Side-chain replacements in a minibinder against a sigma-70 family factor

A loop phenylalanine, flanked by an asparagine and a proline, is the most distinctive residue of the site studied here. The target was a sigma-70 family RNA polymerase sigma factor from a Saprospiraceae bacterium, possibly a single domain of it, and the rest of the site was largely helical, with acidic side chains beside nonpolar ones. All structures and binding outcomes below came from computation, and none was measured.

Target sequence: MKPEELEALDLLRQEFKLEFAADPDLNQIIEQLADQVAYYLEHKPDLLFSYFYRMDIDEQDVAHVLNFPQEEPVNILLAKMIFYRQVARAQTKLHYRQSPIEWDFQDDPYSS

Starting binder, 72 residues: MSAEELAWILLARYHNMQYSVYKAEKALKESDEISEERKEEIRKFLEEIKEFLEKAHKFIMRFKEEIKRRAQ

A model of the two together, with the target as the first chain:
């Protein structure tokens, strides 16, 4: 997996109950996220929508997926939106670390 | 319970049912111990469920649209 995908997975394991073998592929990650989306849609939708908001996931995209016909299950589509949003956030952090211009200390990868 | 809340419940349940059918289809495709004749029988059964779910989705969306018009 790419570094940004590994970082996204690590963050998502803190937010969701994800259980993988030592070397999961992207399909396994997305399917486990889709299972979690199914749980939250049924039992805790407010927490799920709060999470979308905190992740800066476009509410119009979420509404479109929920309200219009799709070629894939909505749970899979929402899981992809969650995963790739985390990948994009991780990719932004990696980009700033490669820049020699002044760093934000909160993004320091060596903090312990 | 408000009509908007009911419409949300119906829509959320619809999506999870569609996801359950998706998982059933994947399990069927991955099975090696069922004859092709039995697999085709199960596939036809799952297709009947998918056709019903399409009708359910259309009903739910008409219900949501009616609620939206009444709120104007």
């Amino acid at each position: 997996m790419k570094p940004e995908e590994l970082e996204a997975l690590d963050l998502l394991r803190q937010e969701f109950k994800l259980e993988f073998a030592a070397d999961p592929d992207l399909n396994q990650i997305i399917e486990q996220l889709a299972d979690q989306v199914a749980y939250y849609l049924e039992h805790k939708p407010d927490l799920l929508f709060s999470y979308f908001y905190r992740m800066d996931i476009d509410e119009q995209d979420v509404a479109h997926v929920l309200n219009f016909p799709q070629e894939e299950p909505v749970n899979i589509l929402l899981a992809k939106m969650i995963f790739y949003r985390q990948v994009a956030r991780a990719q932004t952090k990696l980009h700033y670390r490669q820049s020699p211009i002044e760093w934000d200390f909160q993004d320091d990868p060596y903090s312990s | 319970m408000s009509a908007e809340e009911l419409a949300w419940i119906l829509l959320a349940r619809y999506h999870n049912m569609q996801y359950s059918v998706y998982k059933a289809e994947k399990a069927l495709k991955e099975s090696d111990e069922i004859s092709e004749e039995r697999k085709e029988e199960i596939r036809k059964f799952l297709e009947e469920i998918k056709e019903f779910l399409e009708k359910a989705h259309k009903f739910i969306m008409r219900f949501k649209e009616e609620i939206k018009r009444r709120a104007q």

In the starting model, the binder's first helix supplied most of the interface. Binder Trp8 lay against the target's Leu41, Pro45, Phe49 and Leu66, and binder His15, Asn16 and Tyr19 combined packing with hydrogen bonds. Binder Arg13, Lys23 and Lys26 formed salt bridges with the target's Glu42, Asp35 and Glu31, respectively. From the second helix, binder Met61 touched the target's Asn67. Each step made a replacement in the binder and was compared with the template, meaning the best design up to that point.

Step 1. K26F ranked worse than the template. Binder Lys26, on the first helix, had rested against the target's Glu31 and formed a salt bridge with it. The variant could not be placed on the target with confidence, so its contacts were unknown. An uncharged ring cannot pair with a carboxylate, which probably accounted for the setback. The starting design remained the template.

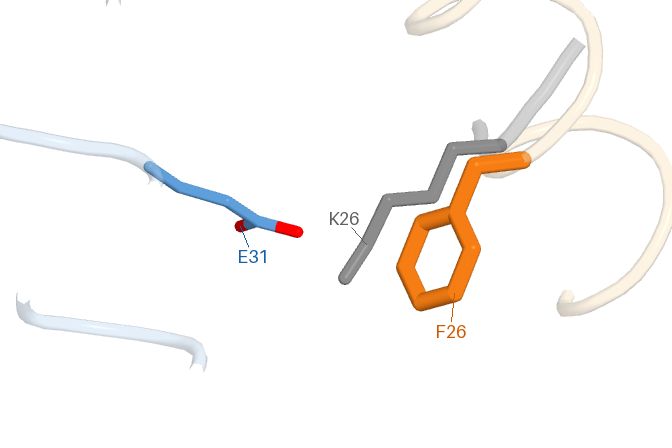
K26F beside the target's Glu31, with the old side chain in gray, the new one in orange and the target's residues in blue. In every panel, a dashed line is a polar contact in that particular model; the discussion ignores those that don't recur across predictions.

Step 2. Y19P was far less likely to bind, by the model, and was discarded. Binder Tyr19, on the first helix, had packed against the target's Ala34, Asp35, Ala38, Pro73, Asn75 and Ile76, with hydrogen bonds to Asp35 and the backbone of Glu31. No reliable complex emerged with proline. The loss of the broad ring was a likely cause, and proline, which lacks a backbone amide hydrogen, may also have distorted the helix.

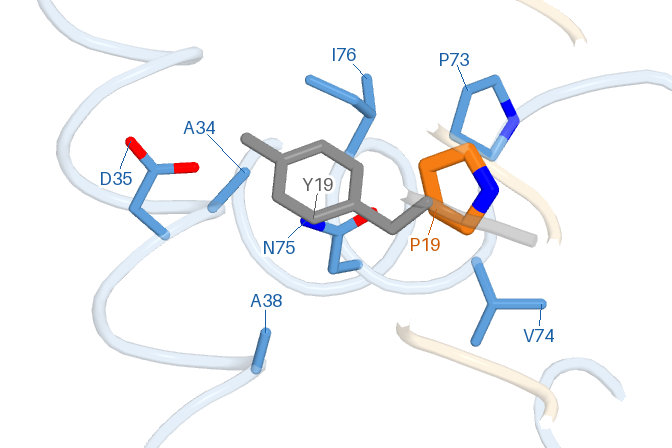
Y19P with the target's Ala34, Asp35, Ala38, Pro73, Val74, Asn75 and Ile76.

Step 3. L11W was inferior by the score. Binder Leu11, on the first helix, had lain against the target's Leu66, which binder Trp8 and His15 also touched. With tryptophan, the binder's position on the target became uncertain. The much larger indole may have crowded an already occupied surface, and leucine was retained.

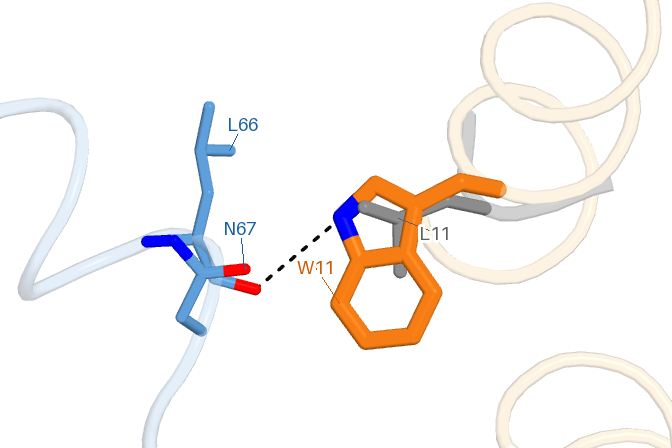
L11W near the target's Leu66 and Asn67.

Step 4. M61R ranked about level with the template and was not adopted. Binder Met61 had packed against the target's Asn67, whereas arginine hydrogen-bonded to that residue's backbone and leaned on the target's Phe68. Elsewhere, binder Tyr19 lost its contact with the target's Ala38. The gains and losses may have offset each other, and this second-helix position appeared to accept a long side chain whether charged or neutral.

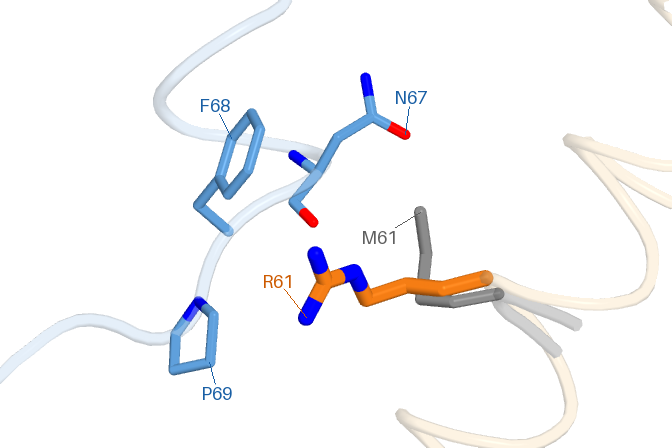
M61R alongside the target's Asn67, Phe68 and Pro69.

Step 5. K26Y was expected to be a weaker binder than the template. It removed the lysine that paired with the target's Glu31, and it yielded no dependable arrangement of the two chains. Tyrosine can donate a hydrogen bond to a carboxylate, but it carries no positive charge. Together with step 1, this suggested that the position benefited from the charge or flexibility of lysine, which stayed.

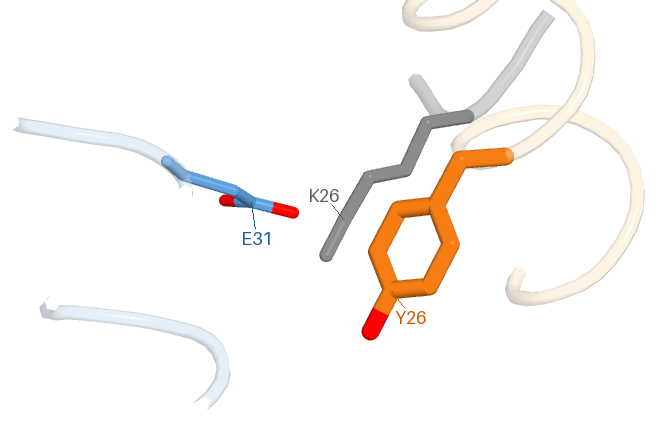
K26Y next to the target's Glu31.

Step 6. Y19N ranked far worse and was dropped. The model could not settle on a bound position once the binder's tyrosine no longer spanned the target's Ala34, Asp35, Ala38, Pro73, Asn75 and Ile76. Asparagine can form hydrogen bonds, but it is much shorter and offers little nonpolar surface. Since it fared badly without proline's backbone restriction, the missing ring was the simplest explanation for both results.

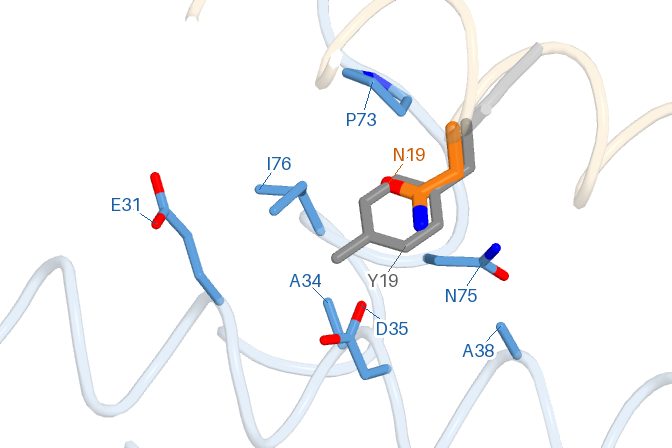
Y19N among the target's Glu31, Ala34, Asp35, Ala38, Pro73, Asn75 and Ile76.

Step 7. Y22L made the design less likely to bind, by the model. Binder Tyr22, one helical turn beyond Tyr19, had covered the target's Pro73 and Ile76, and no trustworthy contacts could be read for leucine. Aromatic rings often stack well against proline, so a shorter, branched side chain may have fitted this patch poorly despite being hydrophobic. The template was unchanged.

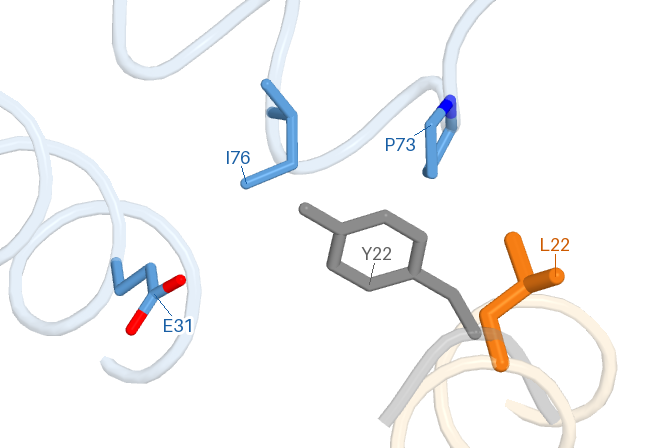
Y22L with the target's Glu31, Pro73 and Ile76.

Step 8. Y22F was about equal to the template by the score. Phenylalanine packed against the target's Pro73 and Ile76, just as tyrosine had. Set beside the leucine result, this implied that the ring was the useful part of binder residue 22 and that the hydroxyl added little. With no advantage to the replacement, tyrosine was kept.

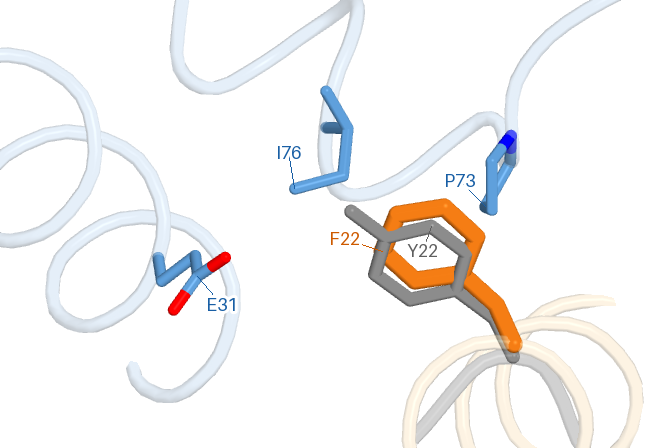
Y22F with the target's Glu31, Pro73 and Ile76.

Step 9. L11M left the ranking essentially unchanged and was not carried forward. Methionine only grazed the target's Leu66, against which leucine had packed. Close contact from binder residue 11 therefore seemed dispensable. That supported excess bulk, more than a lost leucine contact, as the explanation for the tryptophan result in step 3.

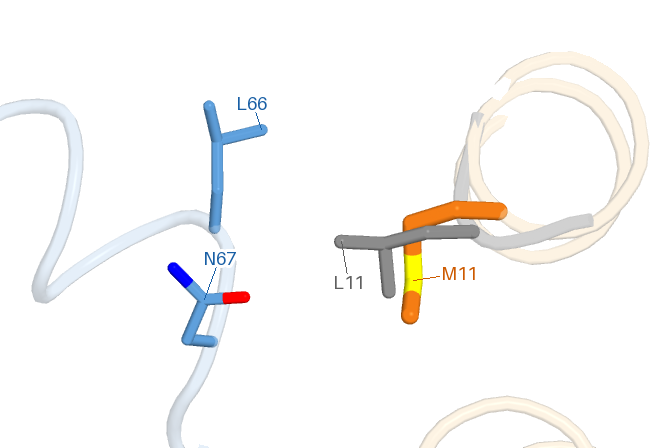
L11M near the target's Leu66 and Asn67.

Step 10. H57F was expected to be a much stronger binder, and it became the template. Binder His57, on the second helix, had made only glancing contact with the target's Asn67 and Pro69. Phenylalanine instead packed against the target's Phe68 and Pro69. An aromatic residue followed by a proline presents a largely nonpolar surface, which plausibly suited a benzene ring better than a polar imidazole. The second helix thereby gained a hydrophobic contact with the target's loop.

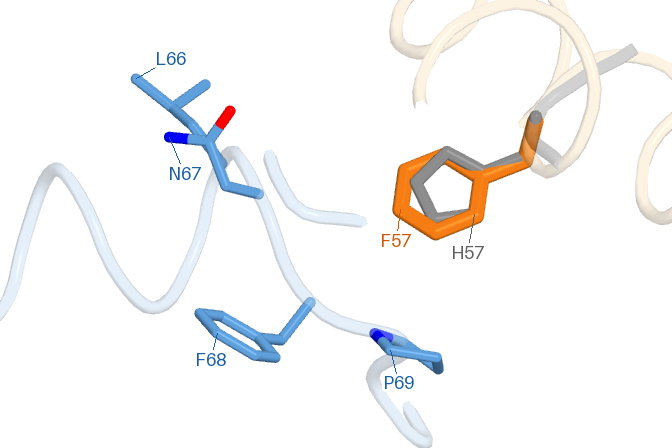
H57F beside the target's Leu66, Asn67, Phe68 and Pro69.

Step 11. Q18N ranked better and joined H57F in the template. Binder Gln18, on the first helix, had brushed the target's Pro73 and Val74, while the shorter asparagine brushed only Pro73. No new interaction appeared, so the contacts did not explain the gain. A smaller amide may simply have been easier to accommodate at the edge of the interface.

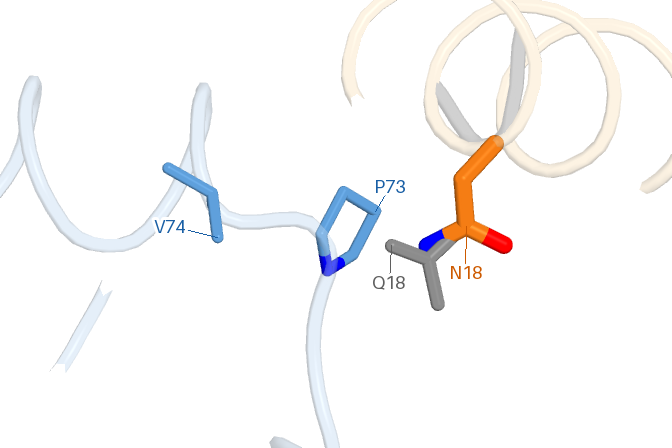
Q18N near the target's Pro73 and Val74.

Step 12. R62E was about as likely to bind as the template, by the model. Neither arginine nor glutamate at this second-helix position kept a steady contact with the target. Reversing a charge near such an acidic site might have mattered, but this side chain was apparently too far away for it to count. Arginine was left in place.

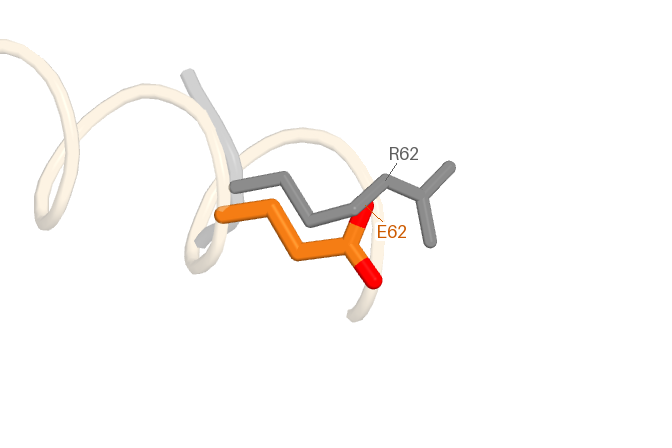
R62E, with no target residue close enough to be drawn.

Step 13. Y19F ranked on a par with the template and was not adopted. Phenylalanine still packed against the target's Ala34, Asp35, Pro73, Asn75 and Ile76. It gave up the contact with the target's Ala38 and the hydrogen bonds to Asp35 and the Glu31 backbone. Given the large penalties for proline and asparagine, the value of binder residue 19 appeared to lie mainly in ring packing. The hydrogen bonds may have done little more than repay the cost of removing water from the hydroxyl.

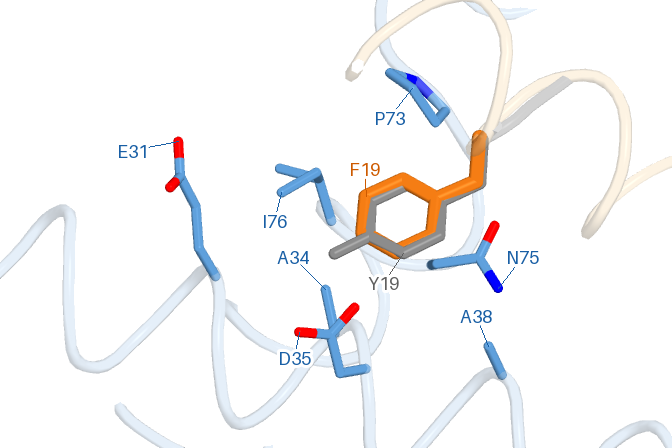
Y19F among the target's Glu31, Ala34, Asp35, Ala38, Pro73, Asn75 and Ile76.

Step 14. Y14T was superior by the score and was carried forward, giving a template of Y14T+Q18N+H57F. Neither tyrosine nor threonine at this first-helix position touched the target consistently. However, binder Asn16 gained a hydrogen bond to the target's Glu42. The benefit was presumably indirect, perhaps through a small shift in how the helix sat, although the contacts did not show how that arose.

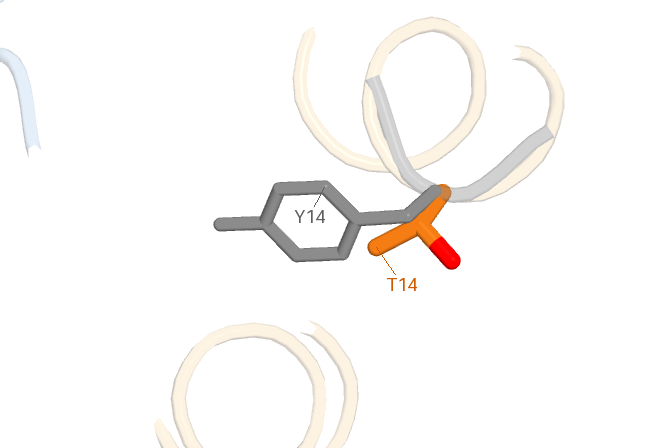
Y14T, with no target residue near enough to be shown.

Step 15. N16Q ranked far worse, and asparagine was retained. Binder Asn16, on the first helix, had packed against the target's Ala38 and hydrogen-bonded to its backbone, as well as to the target's Glu42 and Asn75. Glutamine preserved these interactions except the bond to Glu42. Farther away, binder Trp8, Ala12 and Lys26 lost their packing against the target's Pro45, Leu41 and Glu31, respectively, while binder Tyr22 gained packing and a hydrogen bond with Glu31. Changes so widely spread suggested that the extra methylene did not fit and nudged the whole helix out of position.

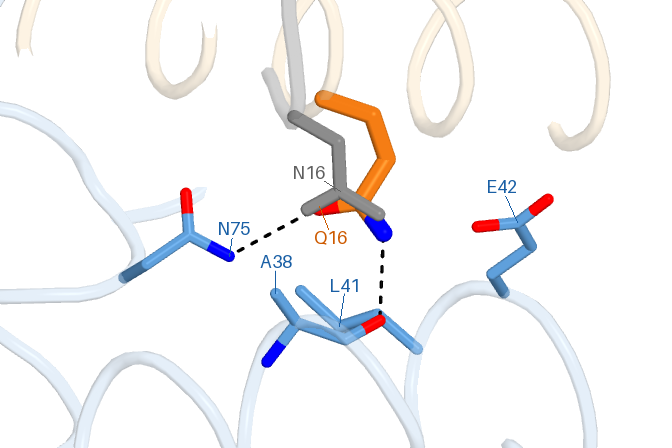
N16Q with the target's Ala38, Leu41, Glu42 and Asn75.

Step 16. Y22F, now made in the template carrying Y14T+Q18N+H57F, again ranked about the same. Both rings lay against the target's Pro73 and Ile76. The hydroxyl of binder residue 22 thus appeared dispensable in this background too, and the template kept its tyrosine.

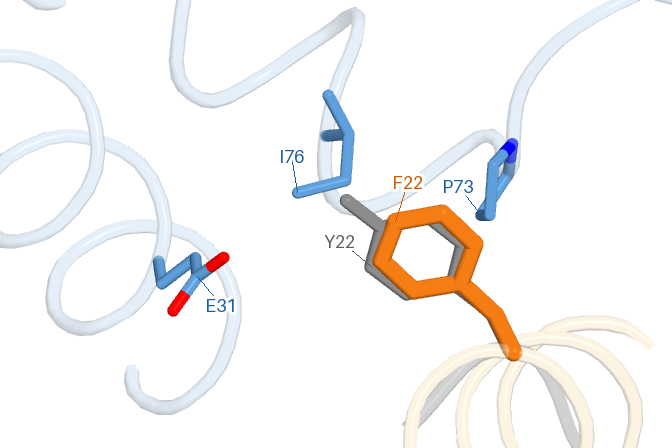
Y22F in the later template, with the target's Glu31, Pro73 and Ile76.

The best design overall was Y14T+Q18N+H57F, which ranked far better than the start and had a confidently predicted interface. The first helix kept its original main contacts, now including binder Ala12 against the target's Leu41 and the bond from binder Asn16 to the target's Glu42. On the second helix, binder Phe57 packed against the target's Asn67, Phe68 and Pro69, while binder Met61 touched Asn67 and binder Lys64 hydrogen-bonded to it.

Final binder: MSAEELAWILLARTHNMNYSVYKAEKALKESDEISEERKEEIRKFLEEIKEFLEKAFKFIMRFKEEIKRRAQ

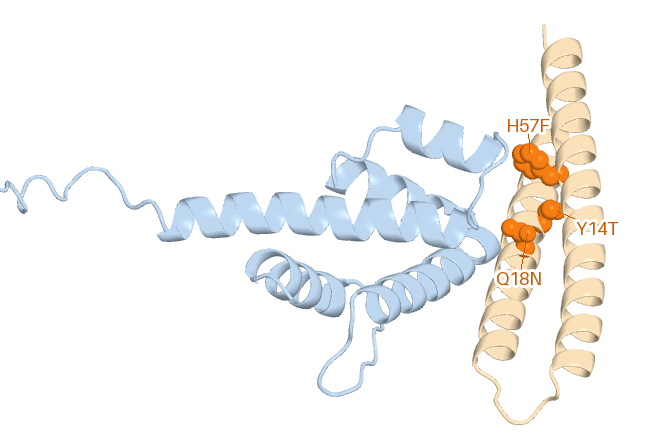
The whole final complex, with the target in pale blue, the binder in pale orange and the side chains that differ from the start as orange spheres.

Taken together, the predictions favored aromatic rings at three binder positions: phenylalanine at 57 against the target's Phe68 and Pro69, and tyrosine or phenylalanine at both 19 and 22, over the surface that includes the target's Pro73 and Ile76. They favored the short amide of asparagine at binder position 16, among the target's Ala38, Glu42 and Asn75, and lysine at 26 opposite the target's Glu31. Asparagine at 18 and threonine at 14 were preferred for less clear reasons. Binder Trp8, Arg13, His15 and Lys23 also formed part of the modelled interface but were never varied. Leucine or methionine served at binder position 11, methionine or arginine at 61, and either charge at 62. The changes to avoid, by the model, were removing the ring at 19 or 22, lengthening the side chain at 16, trading the lysine at 26 for an aromatic residue, and placing something as bulky as tryptophan at 11.